# A helical minibinder against a Microbacterium ESAT-6-like protein

The starting design was a 92-residue minibinder with two long helices, both lying along the largely helical target, an ESAT-6-like protein from Microbacterium.

Target sequence: MQIKLDPAKHVAFLDEINMSISAIDGELDRLDASVKTLQSAWSGEARDAYRVAQSEWSRSMRELRAFLDHAREGAADAGRKLRAADEGVRGLWG

Starting design: SALKKHEKAMDKHLKAMKKWVKAAEKYVKEAQKLVDVLKDDDSDDDDVEDAYDDLDDAADDLADAIKDSEKARKKLAKAFKKLKKEPKKDND

Co-folded model of the target and the binder:
């Protein structure tokens, strides 16, 4: 039976996801720095209101980084396993 | 105000990134499922095709989430530039 699948497409996509996750980590670092810089430049009521929002964002960023670390590890593992399976299957297919 | 627009854009960007990560986790899970099906001697061609289709569907959903996250990121960058151009206010 002939199977019309393209596992190599998804191996490549898993590699791109892993790189994109690394880029997101860098973006989160830049966002965190930008928020801290803005916070230090203000005073009075504007600073207080922004501090409440910053606290919420900091919590969200911490949660996101934990998810990114998990996703990065999973993507690297799945990519390695799918590549090995594809190379074995591709050898049988021709 | 520029500050309020920046806060809104930040909230939206973080929400889009969370959706991106959730779609990525699902895609990785479907990829692991396909690997398991490929290694299972009891799986037939229909099992492989179904797992691949699920993975391909998850890839499409992830691609959409990536696009939405990039759009939110660009809006945030624009809002940040506008915020840096406006004079700072003390005690509004």

On the binder's first helix, Leu3 and His6 met target Tyr50, Leu14 lay against Trp57, and Met17, Trp20 and Val21 covered a hydrophobic stretch including Ile24, Leu64 and Leu68. Farther along, binder Leu34 and Val35 reached target Leu82. The second helix ran back past target His10, Phe13 and Leu38.

Nothing was tested at the bench: all structures and effects on binding were predicted by a model. Each variant was compared with the working design, the best one up to that point.

## M17P

Compared with the starting design, the binder carrying M17P showed a loss of predicted affinity. Met17, in the first helix, had packed against target Ile24, Leu28 and Leu64, and the variant could not be placed with confidence. Proline lacks a backbone amide hydrogen, so it probably disturbed the helix as well as shortening the side chain.

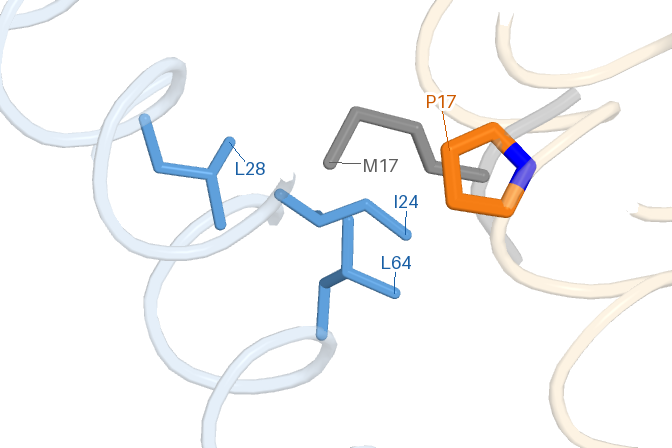
M17P near target Ile24, Leu28 and Leu64, with the old side chain gray, the new one orange and target residues blue. In every panel, a dashed line is a polar contact in that particular model; the text goes by what most predictions agree on, which may be fewer bonds.

## L14Q

Variant L14Q behaved as a severely compromised binder in the model. Leu14, a turn earlier, had rested on target Trp57, Ser60 and Met61, and no reliable pose emerged with glutamine. Burying a polar amide against this mostly nonpolar surface was probably costly.

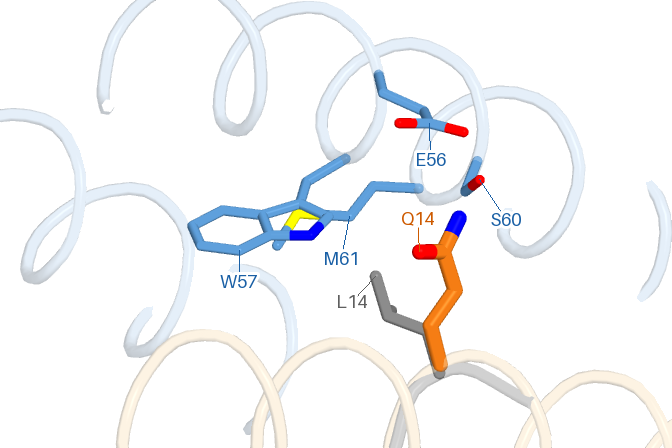
L14Q laid onto the earlier pose, near target Trp57, Ser60 and Met61.

## A31L

The predicted outcome of A31L was a gain in binding. Ala31, in the first helix, had only grazed target Ala78, whereas leucine packed against it, plausibly filling space left by the small target side chain. Binder Met10 also gained contacts with target Gln54 and Trp57, although some packing elsewhere was lost. A31L entered the working design.

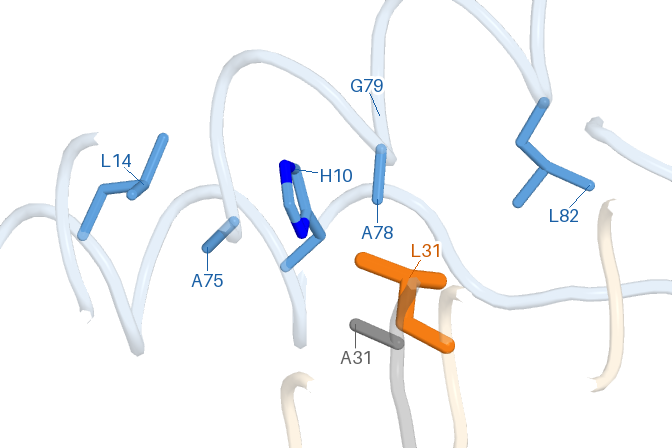
A31L among target Ala75, Ala78, Gly79 and Leu82.

## V35L

The binder with V35L was expected to bind much less avidly than the working design. One turn beyond position 31, valine and leucine both packed on target Lys81 and Leu82, and a possible repulsion between binder Glu70 and target Glu16 even disappeared. The contacts did not explain the loss.

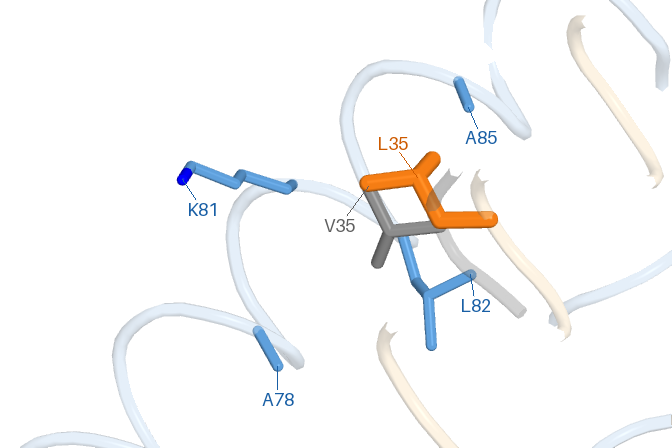
V35L beside target Ala78, Lys81, Leu82 and Ala85.

## F80Y

Relative to the working design, F80Y brought a large loss of predicted affinity. Phe80, in the second helix, had packed on target Leu31 and Ser34; tyrosine kept only Ser34. The added hydroxyl may have pushed the ring away from the nonpolar leucine.

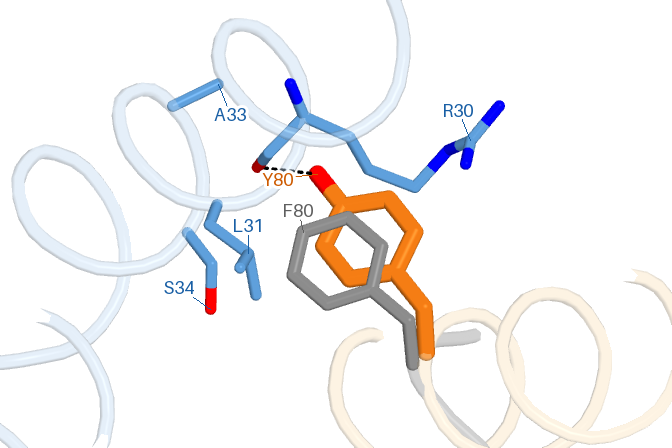
F80Y near target Arg30, Leu31 and Ser34.

## H6R

Variant H6R was modelled as a badly compromised binder. His6, early in the first helix, had packed on target Tyr50. Arginine met Trp42 instead, and the binder adopted a different pose. A long, charged side chain may have been a poor substitute for a compact ring.

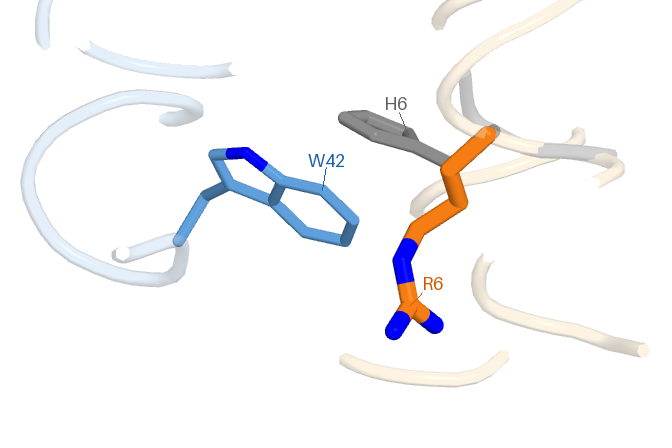
H6R near target Trp42, with the old binder laid onto the new pose.

## M17L

The computed outcome of M17L was a large loss of binding. In the working design, Met17 touched target Ile24 and Met61; leucine kept Ile24 but exchanged Met61 for Leu64. Nearby, binder His13 lost target Met61 and Lys18 lost Leu64. A branched side chain perhaps fitted less well than flexible methionine.

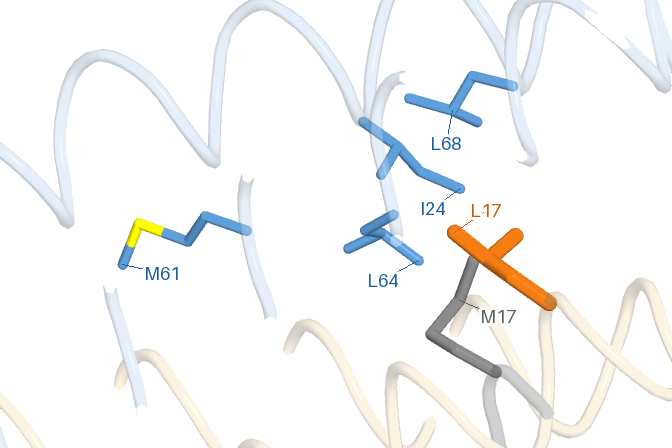
M17L among target Ile24, Met61, Leu64 and Leu68.

## H6W

The binder with H6W was predicted to bind far less avidly. Tryptophan kept histidine's contact with target Tyr50, but binder Met10 lost target Gln54 and packing fell away at the far end. Taken with H6R, this suggested that position 6 had little room for a larger residue.

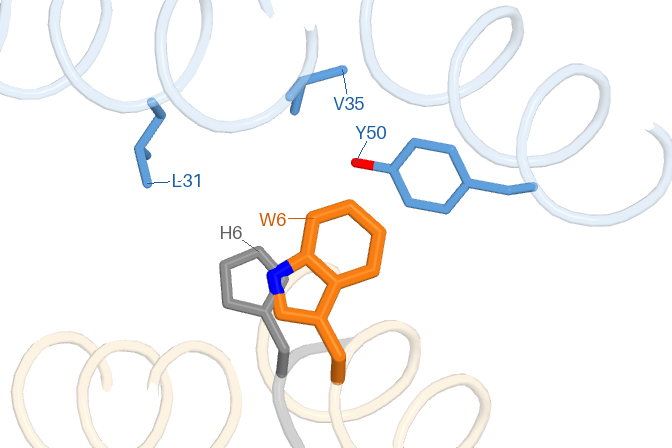
H6W near target Leu31, Val35 and Tyr50.

## L3K

The binder carrying L3K showed a steep drop in predicted affinity. Leu3, at the start of the first helix, had sat against target Trp42, Ala46 and Tyr50, and lysine left the pose uncertain. This aromatic patch probably accommodated a charge poorly.

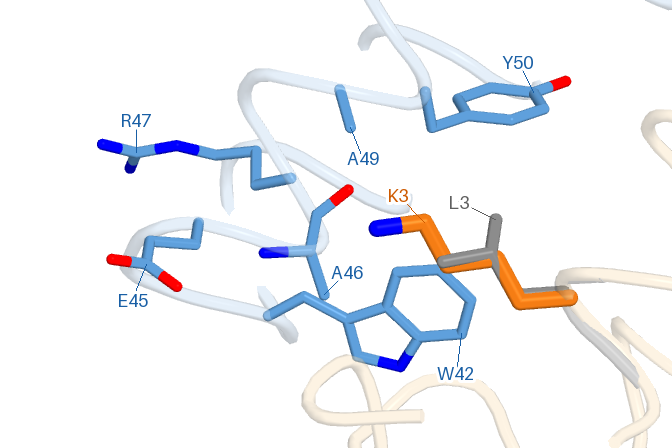
L3K laid onto the earlier pose, near target Trp42, Ala46 and Tyr50.

## M17F

Variant M17F behaved as a much weaker binder in the model. Phenylalanine kept target Ile24 and Met61 and added Leu64, and new packing appeared elsewhere, so the contacts offered no explanation. With proline and leucine also disfavored, the site seemed to suit methionine's slender, adaptable shape.

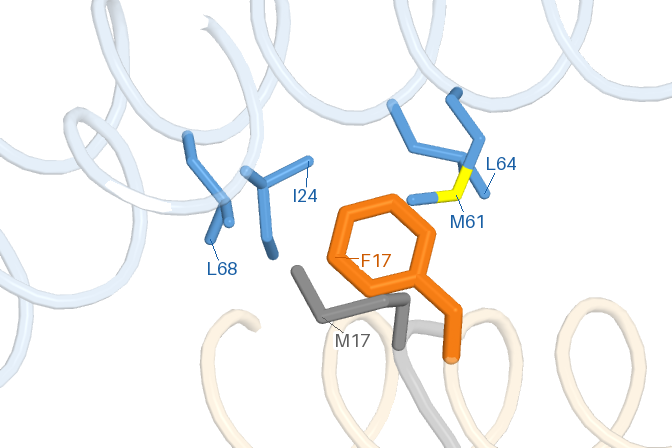
M17F among target Ile24, Met61, Leu64 and Leu68.

## K39A

The predicted outcome of K39A was a large loss of binding. Lys39, late in the first helix, had only brushed target Ala85, and alanine made no lasting contact. Binder Met10 lost target Tyr50 while other packing was gained, leaving the size of the effect unexplained.

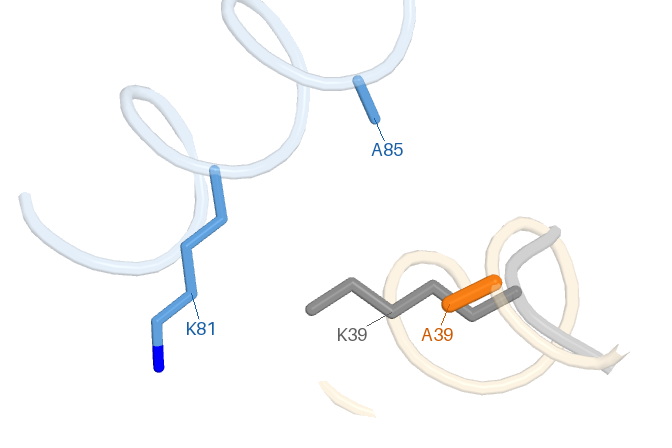
K39A near target Lys81 and Ala85.

## K88E

The binder with K88E was expected to bind far less avidly. Lys88, in the binder's tail, had lightly touched target Ala41 and Trp42, whereas glutamate had no stable partner. Binder Ile66 also lost target Glu16. Reversing the charge may have been unfavorable on an acidic target, though no local contact showed this.

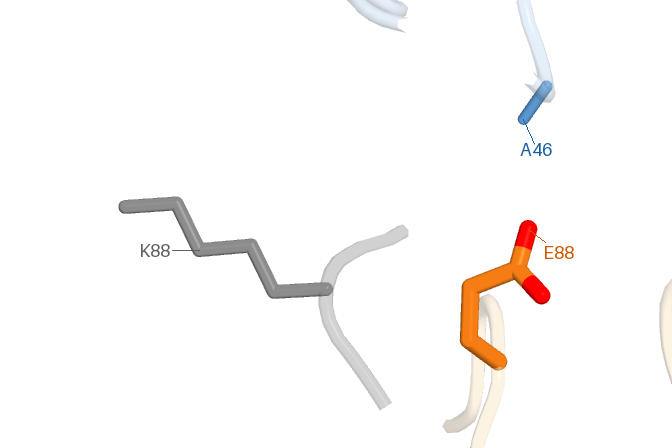
K88E near target Ala46, with the old binder laid onto the new pose.

## L34A

Compared with the working design, the binder carrying L34A showed a gain in predicted affinity. Leu34, in the first helix, had touched target Leu5 and Leu82; alanine kept only Leu82. Binder Tyr27 gained packing on target Leu5, His10 and Ala75, while Tyr52 lost Leu5. Removing bulk may have let the target's N-terminal segment settle differently. L34A joined A31L in the working design.

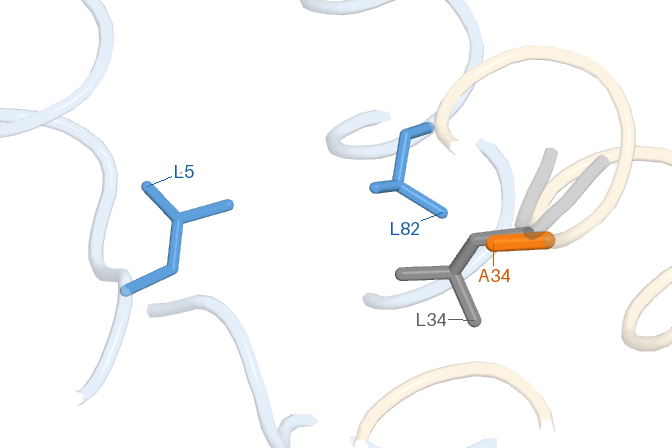
L34A beside target Leu5 and Leu82.

## V48L

Variant V48L was modelled as a severely compromised binder. Val48, early in the second helix, had packed on target Arg90, whereas leucine met Ile3. Binder Tyr27 lost target Leu5, and both Ala34 and Tyr52 lost Leu82. Despite some new packing, the longer side chain seemed to unsettle this end of the interface.

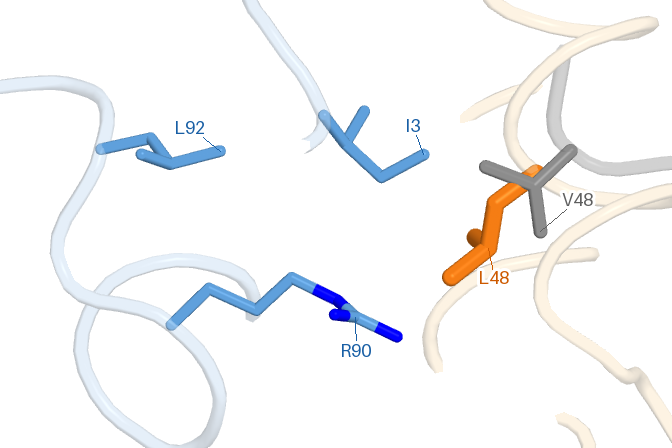
V48L near target Ile3, Arg90 and Leu92.

## V35L with Ala34 in place

The predicted outcome of V35L on this background was again a large loss of binding. Both side chains still touched target Lys81 and Leu82, but binder Tyr27 lost target Leu5 and Ala75, and Trp20 lost Ile17. Both results suggested that valine's compact shape mattered here.

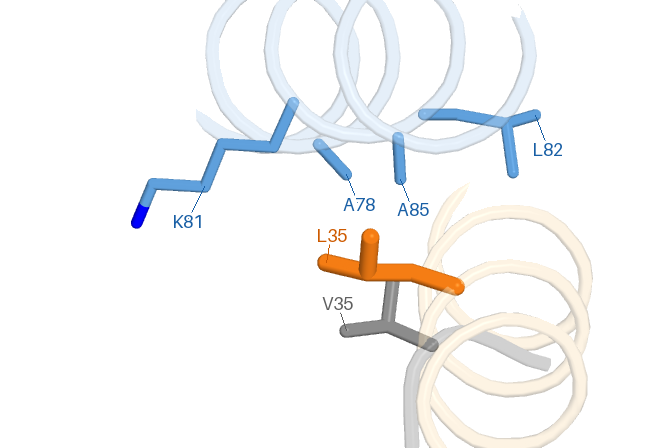
V35L beside target Ala78, Lys81, Leu82 and Ala85.

## W20F

The binder with W20F was predicted to bind more avidly than the working design. Midway along the first helix, phenylalanine kept tryptophan's partners, target Ile17, Ser20 and Leu68, and a distant salt bridge formed between binder Asp60 and target Lys4. The smaller ring may have fitted more easily, though the unchanged local contacts could not confirm this. W20F was carried forward.

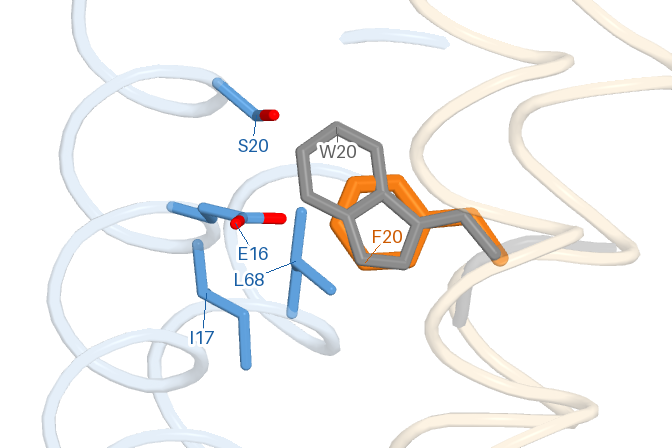
W20F among target Glu16, Ile17, Ser20 and Leu68.

## L62M

The binder carrying L62M showed essentially no change in predicted affinity. In the second helix, methionine kept leucine's contact with target Phe13 and added Ile17, but the bridge from binder Asp60 to target Lys4 disappeared. Either hydrophobic side chain seemed adequate, and Leu62 stayed.

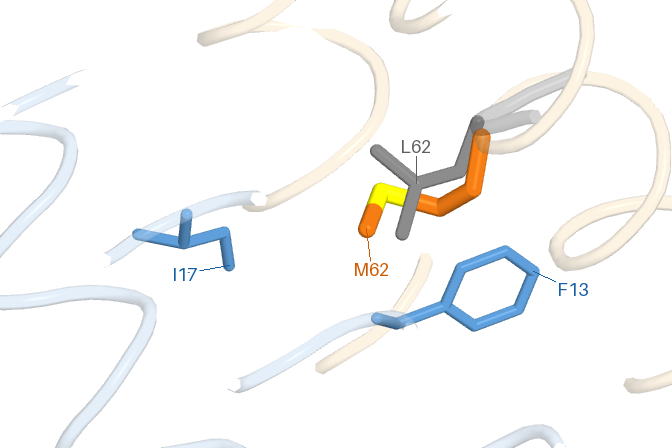
L62M beside target Phe13 and Ile17.

## K84E

Variant K84E behaved in the model as roughly equivalent to the working design. Lys84, late in the second helix, had skimmed target Ser34 and Leu38; glutamate formed a salt bridge with Arg30. Binder Met10 lost target Tyr50 and Gln54, and Asp60 lost Lys4, perhaps offsetting any benefit. The mutation was not kept.

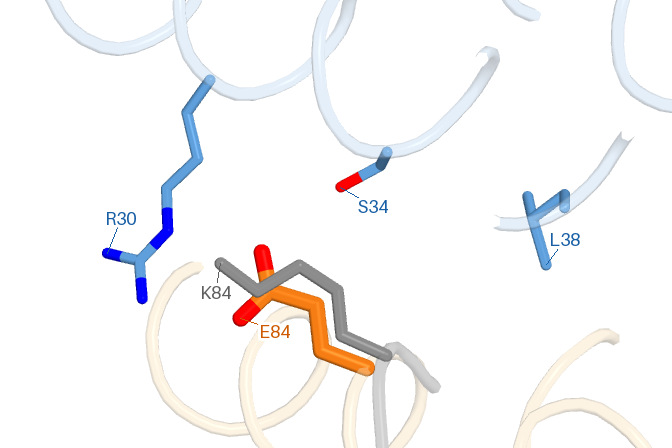
K84E near target Arg30, Ser34 and Leu38.

## The final design

The best design was A31L+L34A+W20F. It was predicted to bind far better than the starting design, with a confidently modelled interface.

Final design: SALKKHEKAMDKHLKAMKKFVKAAEKYVKELQKAVDVLKDDDSDDDDVEDAYDDLDDAADDLADAIKDSEKARKKLAKAFKKLKKEPKKDND

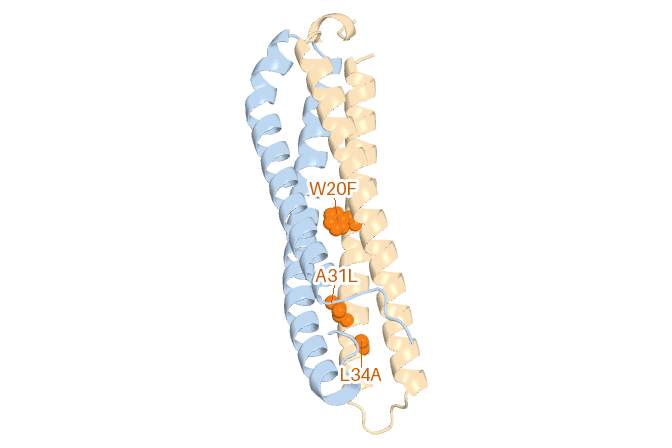
The whole final complex, with the target pale blue, the binder pale orange and the changed side chains as orange spheres.

## What this target wants from a binder

The predictions favored a long, mostly nonpolar face on the binder's first helix. At one end, Leu3 and a compact His6 covered target Tyr50, with Leu3 also reaching Trp42. In the middle, binder Met10, Leu14, Met17 and Val21 lined the target stretch from Trp57 to Leu68. Methionine was preferred at position 17, and phenylalanine over tryptophan at 20.

Toward the other end, side-chain size appeared decisive. The model favored leucine at binder position 31 against target Ala75 and Ala78, but alanine at 34 and valine at 35 against Leu82. Binder Tyr27 packed between target Leu5, His10, Phe13 and Ala75. On the second helix, valine was preferred at 48 and phenylalanine at 80, while position 62 accepted leucine or methionine against target Phe13.

The predictions argued against proline within the first helix, polar or charged replacements for the leucines at 3 and 14, and extra bulk at 6, 35 or 48. They also favored keeping binder Lys39 and Lys88, although both barely reached the target. New contacts, even a salt bridge, did not by themselves raise predicted affinity; what seemed to count was a side chain that fitted its site without disturbing the rest of the interface.